The target is Immunity protein 10, from bacteria.

Target sequence: MAKVNFKANVSHASKNSKDNYYMVGFANDKYDVDNYILFQKPITLRTDDDPDADINGLYAECNGDQCYNQVKKIIMTNGKFEIEVSDSLITVDISNIKLNKRIIGYMKEIFGDLLELKLTKEIVNKA

Starting nanobody, numbered sequentially along the chain: QVQLQESGGGLVQAGGSLRLSCAASGSTFSTLLTGWYRQAPGKEREFVATINLFDGISYADSVKGRFTISRDNAKNTVYLQMNSLKPEDTAVYYCAVRVIGRRGRSGGSTYWGQGTQVTVSS

Structure prediction before any mutation:
Amino acid sequence: MAKVNFKANVSHASKNSKDNYYMVGFANDKYDVDNYILFQKPITLRTDDDPDADINGLYAECNGDQCYNQVKKIIMTNGKFEIEVSDSLITVDISNIKLNKRIIGYMKEIFGDLLELKLTKEIVNKA
Amino acid sequence: QVQLQESGGGLVQAGGSLRLSCAASGSTFSTLLTGWYRQAPGKEREFVATINLFDGISYADSVKGRFTISRDNAKNTVYLQMNSLKPEDTAVYYCAVRVIGRRGRSGGSTYWGQGTQVTVSS
Repeated sequence: MAKVNFKANVSHASKNSKDNYYMVGFANDKYDVDNYILFQKPITLRTDDDPDADINGLYAECNGDQCYNQVKKIIMTNGKFEIEVSDSLITVDISNIKLNKRIIGYMKEIFGDLLELKLTKEIVNKA
Repeated sequence: QVQLQESGGGLVQAGGSLRLSCAASGSTFSTLLTGWYRQAPGKEREFVATINLFDGISYADSVKGRFTISRDNAKNTVYLQMNSLKPEDTAVYYCAVRVIGRRGRSGGSTYWGQGTQVTVSS
């Protein structure tokens, strides 16, 4: 993935039991989606008809560039969402995003131990 | 692969209404953007309406207030409700989806339906 920085003004979080995934994402604009990042992970482990395919890992897509099991670390700090992917860093300014229990919960399901929350007193006191 | 089937086209008098459907089949997928486009004879294909993953909806100026795009995720179907139809709305209407990619497959692929004819008589 190329190095990308953008400011998010919308978010997405969903759990799809029919299609077996959690999904979270951020985009620069609700209507003119020029910059976005999306993540998917299976809710439950699956068996694929193609034995060479890995379908149980972490999918990531940023501006049409996709990777699979290449996310090394996710850091969330004061209004920032930072993604380490292979040798690249993606930074999303999330200061305009209202974080709630639902999106945080889905982020924990998707990222697991890859997620590091570095919340300050200011963010914690507002929660 | 993803397959799209439009339906609901036909012949209608000016001032009438039609509802187009775009049903997606083939494989389980998430869509980043779904849209309706139209092409009249001798003209370029033009944007009509889109709905995206973040629930953003956009319309061409020529259809604003008359057309409504909506989606039923349980049926993997997107609709275009067309009211107050005019003869200039006569065209073949196509749906298109841009899917979120998967492991080792083309990301960001756009799929098109075969089109459905809408004819509005005066």

All structures and changes in binding described here were computed by a model that scores predicted interfaces, and none was measured.

The first mutant carried S58G in the nanobody's CDR2, where the serine only grazed the target's Y31. It came out about level in the prediction, and the starting design remained the running best. Glycine made no steady contact, suggesting that the serine had contributed little.

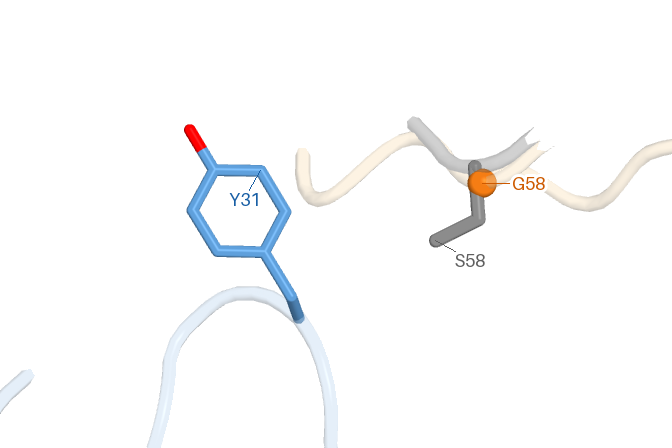
S58G beside the target's Y31, with the old side chain in gray, the new one in orange and target residues in blue. Here and below, any dashes link polar atoms that lie close in one sampled model; the discussion ignores those that don't recur across predictions.

S30L, in CDR1, replaced a serine that hydrogen-bonded to the target's Y21 and Q40. The mutant was inferior by the score and was dropped. Leucine rested against Y21 but could form neither bond, and its greasy bulk may have sat poorly beside the polar Q40.

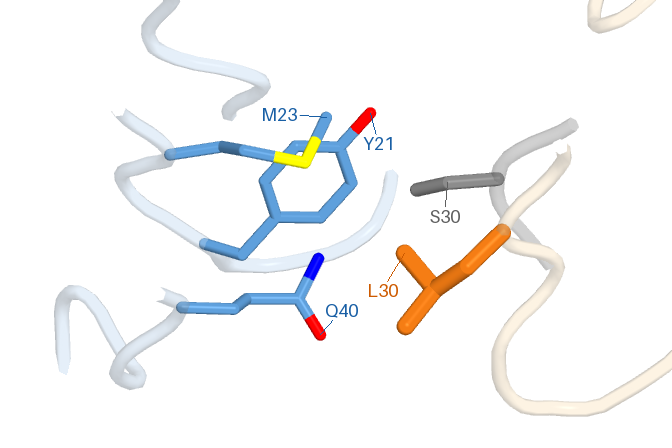
S30L with the target's Y21, M23 and Q40.

N52T changed a CDR2 asparagine that hydrogen-bonded to the backbone of the target's K30. This mutant outperformed the start in silico and became the running best. Threonine kept the bond and added packing against the target's Y31 and V33, probably because it offers a methyl group alongside its hydroxyl. The binder's L32 also reached V33 and its F54 reached K30, while its I100 lost the target's Y59.

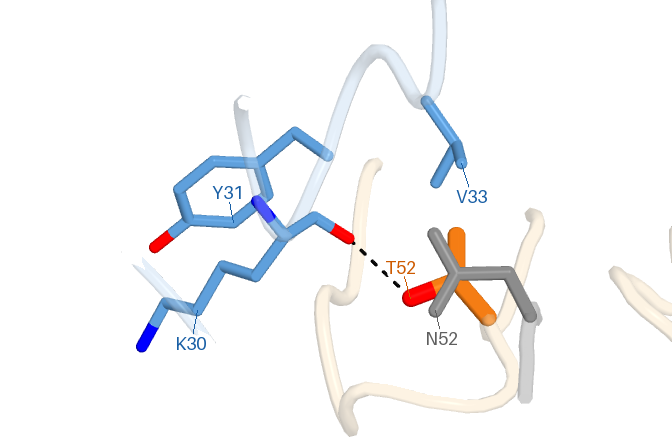
N52T with the target's K30, Y31 and V33.

S30G removed the CDR1 side chain that bonded to the target's Y21 and Q40. The mutant came out ahead in the prediction, so the running best now carried both N52T and S30G. Glycine hardly met Y21, but the backbone of the neighboring F29 bonded to Q40. The binder's F54 and R102 gained packing against the target's G25 and Y59, respectively, while its T28, L32 and L53 each lost some. Glycine may have let the loop settle in a way that serine and leucine did not.

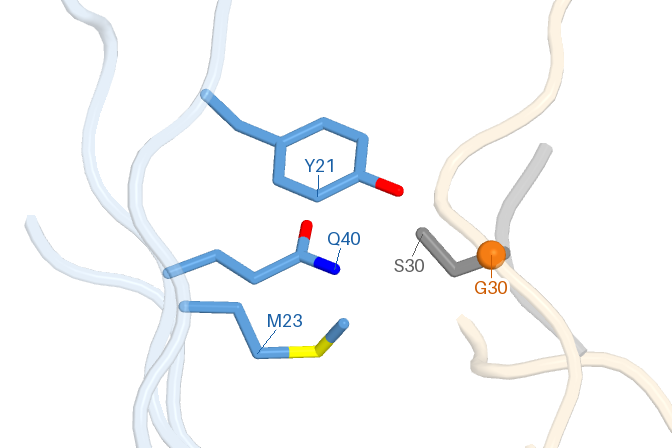
S30G with the target's Y21, M23 and Q40.

In CDR3, G101Y replaced a glycine whose backbone hydrogen-bonded to the target's Y59 and E61. By the model, the mutant was less likely to bind than the running best, and it was set aside. Both bonds disappeared, and tyrosine only brushed the target's Y59 and Q66. The ring probably kept the backbone from approaching closely.

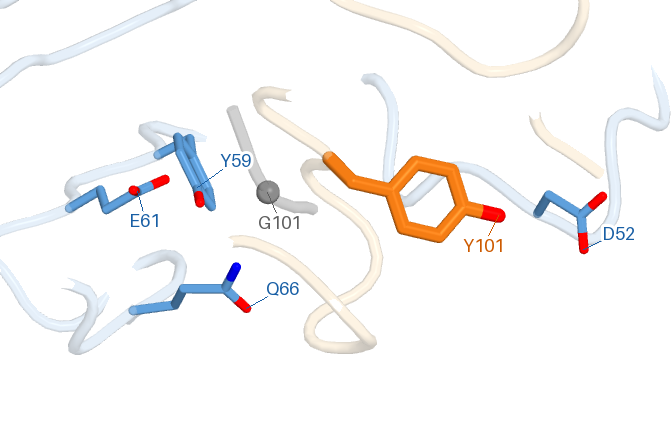
G101Y with the target's Y59, E61 and Q66.

G56Y put an aromatic ring on a CDR2 glycine that lightly touched the target's K30 and Y31. It fell far behind in the prediction and was discarded. The model could not place this binder reliably, so there were no contacts to interpret. The ring may have lacked room, or the loop may have needed a backbone shape that glycine adopts easily.

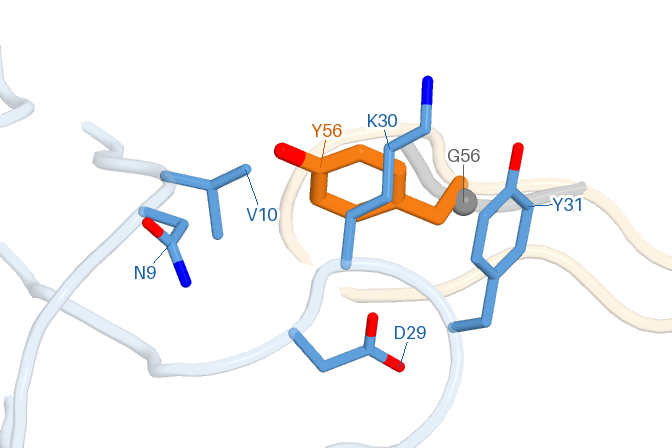
G56Y laid onto the earlier design's pose, near the target's D29, K30 and Y31.

L32V shortened a CDR1 leucine that lay against the target's Y36. The mutant was far inferior by the score, and leucine stayed. Valine only skimmed the target's Y36 and E61, and the binder's R102 lost its packing with Y59. The shorter side chain apparently could not reach far enough to cover the Y36 ring.

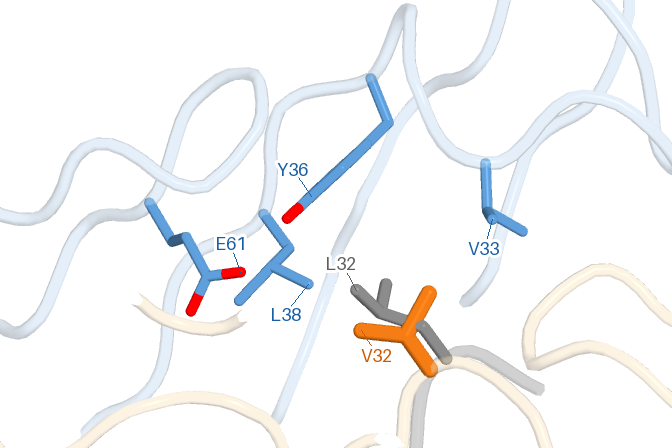
L32V with the target's V33, Y36, L38 and E61.

T52N restored the original asparagine in place of the threonine that bonded to the target's K30 backbone and touched Y31 and V33. It underperformed the running best in silico, so threonine was retained. The bond survived, but the packing with Y31 and V33 did not. The binder's F54 also lost K30 and its G101 lost the bond to E61, despite new packing by I100 and R102. Threonine's nonpolar contacts thus seemed to matter with either serine or glycine at binder position 30.

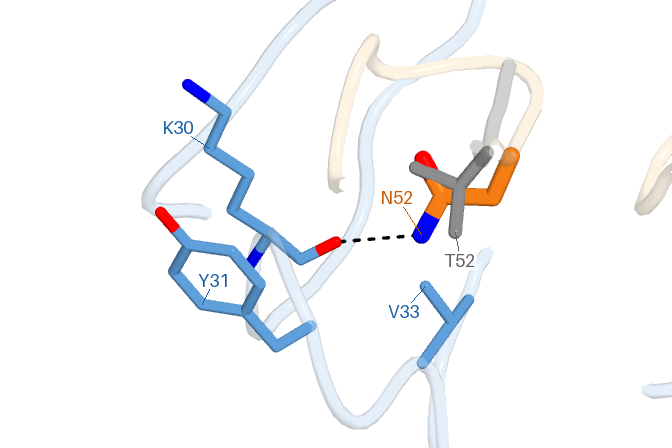
T52N with the target's K30, Y31 and V33.

L32W enlarged the CDR1 leucine resting on the target's Y36. The model rated this mutant much less likely to bind, and it was not kept. Tryptophan touched the target's V33, Y36 and L38, but the pose shifted, separating the binder's T52 from Y31 and V33 and its I100 from M23. Taken with the valine result, this suggested a space sized for leucine, where extra bulk made local contacts at the expense of others.

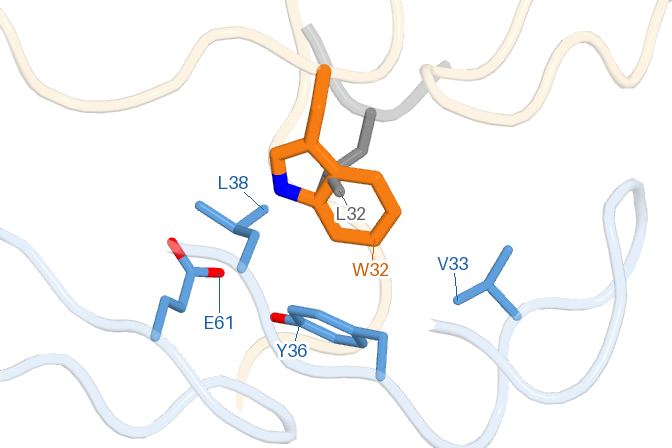
L32W with the target's V33, Y36, L38 and E61.

With T52F, an aromatic ring replaced the CDR2 threonine nestled among the target's K30, Y31 and V33. The mutant underperformed by a wide margin in silico and was dropped. Phenylalanine still met Y31 and V33 but could not bond to the K30 backbone. The pose moved, with the binder's L53 losing the target's H12 and its F54 losing S11, so the ring probably pushed CDR2 out of position.

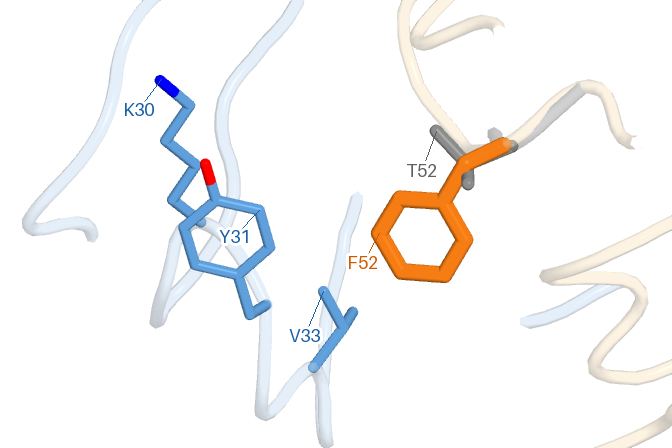
T52F with the target's K30, Y31 and V33, the old binder laid onto the new pose.

G56I introduced a branched aliphatic side chain at the CDR2 glycine on the fringe of the target's K30 and Y31. It scored as far inferior to the running best, which stood. As with tyrosine, no dependable binding arrangement emerged. Both results were consistent with a need for glycine's small size or flexibility, though no contacts were available to tell which.

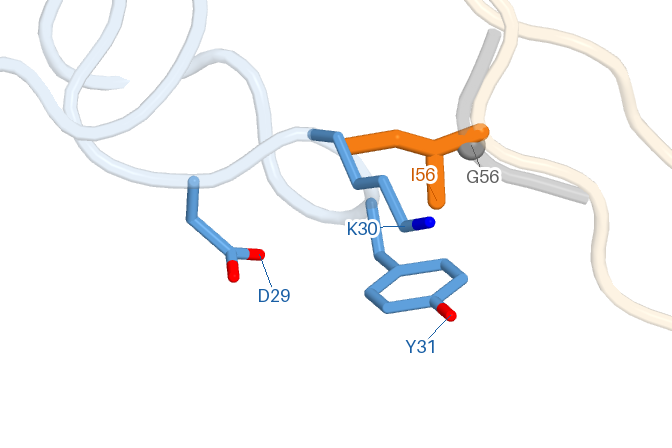
G56I laid onto the earlier design's pose, near the target's D29, K30 and Y31.

G101A added just a methyl group to the CDR3 glycine whose backbone bonded to the target's Y59 and E61. The mutant came out behind in the prediction and was not carried forward. Alanine held the bond to Y59 but lost the one to E61. Even a methyl seemed enough to disturb the backbone's fit.

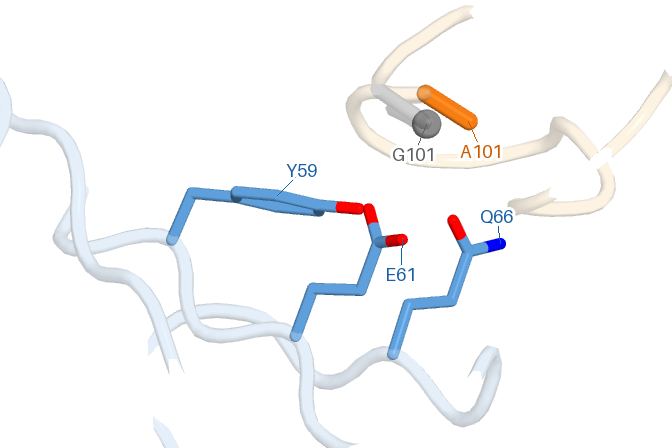
G101A with the target's Y59, E61 and Q66.

G101W placed a bulky indole on that same glycine, the backbone partner of the target's Y59 and E61. By the model it was far less likely to bind, so glycine remained. Again only the Y59 bond persisted. The binder's R102 gained contact with the target's I55, while its I100 came away from M23. Every swap here had cost the E61 bond, which suggested that this spot had no room for a side chain.

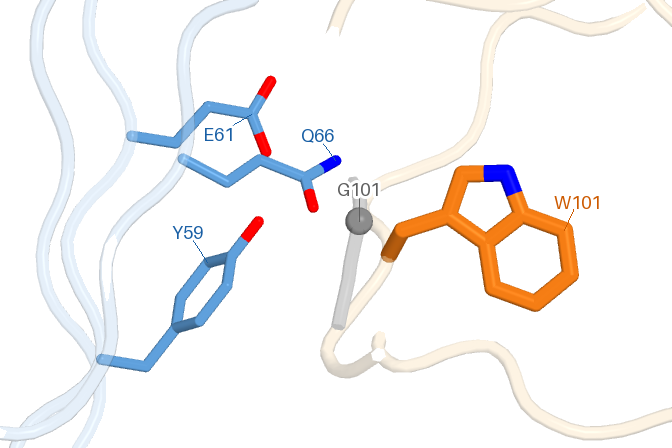
G101W with the target's Y59, E61 and Q66.

T52H exchanged the threonine that engaged the target's K30 backbone, Y31 and V33 for a polar ring. It landed well behind the running best in the prediction, a large loss, and was discarded. The model found no trustworthy placement. Histidine can donate a hydrogen bond, but its ring, like phenylalanine's, was probably too large.

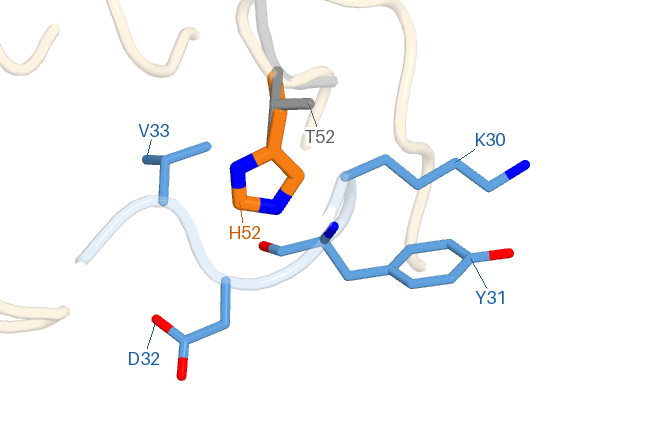
T52H laid onto the earlier design's pose, near the target's K30, Y31 and V33.

F54N replaced the CDR2 phenylalanine that lay among the target's V10, S11, H12, G25, F26, A27, K30 and V33. The mutant was greatly inferior by the score and was not adopted. Its position on the target was too uncertain to read. A small polar amide presumably could not fill the broad patch that the ring had covered.

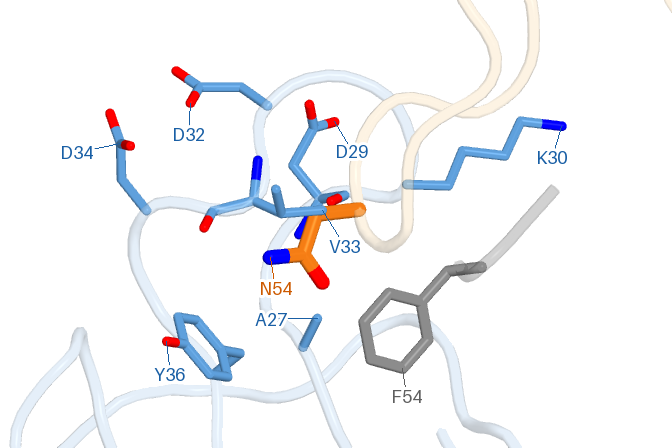
F54N laid onto the earlier design's pose, near the target's A27, K30 and V33.

T52I swapped the threonine bonded to the target's K30 backbone, and touching Y31 and V33, for a larger, wholly nonpolar branched residue. In silico it underperformed heavily, leaving the running best unchanged. The binder took a different pose in which isoleucine touched only Y31. Branching alone was apparently not enough without threonine's hydroxyl and compact size.

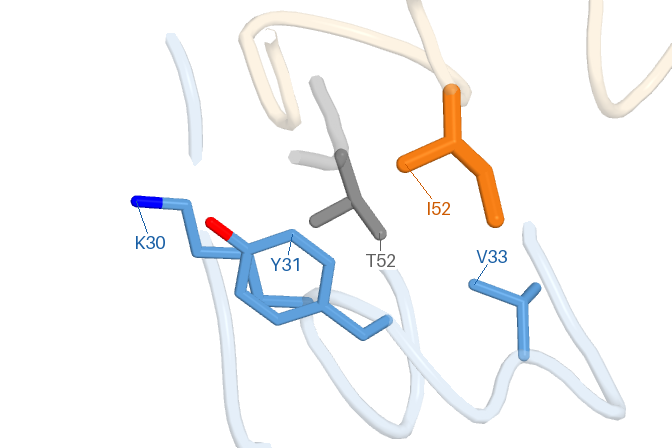
T52I with the target's K30, Y31 and V33.

The best design overall carried N52T and S30G. It came out far ahead of the start in the prediction, with a confidently modelled interface.

Final sequence: QVQLQESGGGLVQAGGSLRLSCAASGSTFGTLLTGWYRQAPGKEREFVATITLFDGISYADSVKGRFTISRDNAKNTVYLQMNSLKPEDTAVYYCAVRVIGRRGRSGGSTYWGQGTQVTVSS

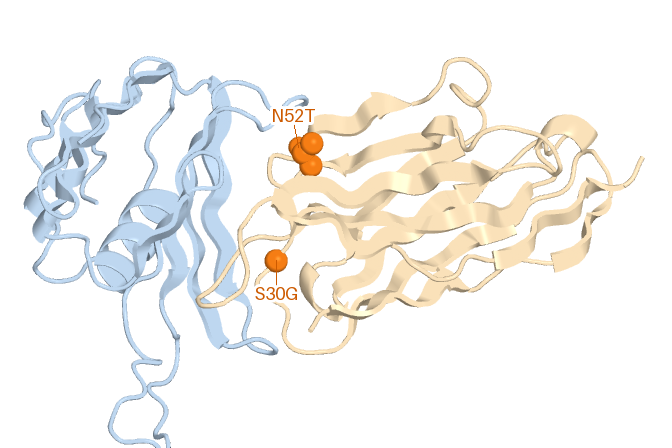
The final complex, with the target in pale blue, the binder in pale orange and the positions that differ from the start as orange spheres.

Against this target, the predictions favor a binder with a large hydrophobic ring at F54, covering the strands around the target's V10 to H12 and G25 to A27. They favor threonine at binder position 52, small enough to fit while both bonding to the target's K30 backbone and touching Y31 and V33. The target's Y36 is best met by the mid-sized L32.

Glycine is preferred at binder positions 30, 56 and 101, with G101 presenting its backbone to the target's Y59 and E61. Position 58 tolerates serine or glycine. Other modelled contacts were never tested by a swap, including the binder's T28 and N76 with the target's D19, L53 with H12 and M23, I100 with M23 and L38, R102 with Q40, Y59 and Q66, and R103 with D54.

The predictions argue against adding side chains at those three favored glycines, enlarging T52, resizing L32 or making F54 small and polar. Every swap that added bulk lowered predicted binding, even when the new residue made contacts of its own.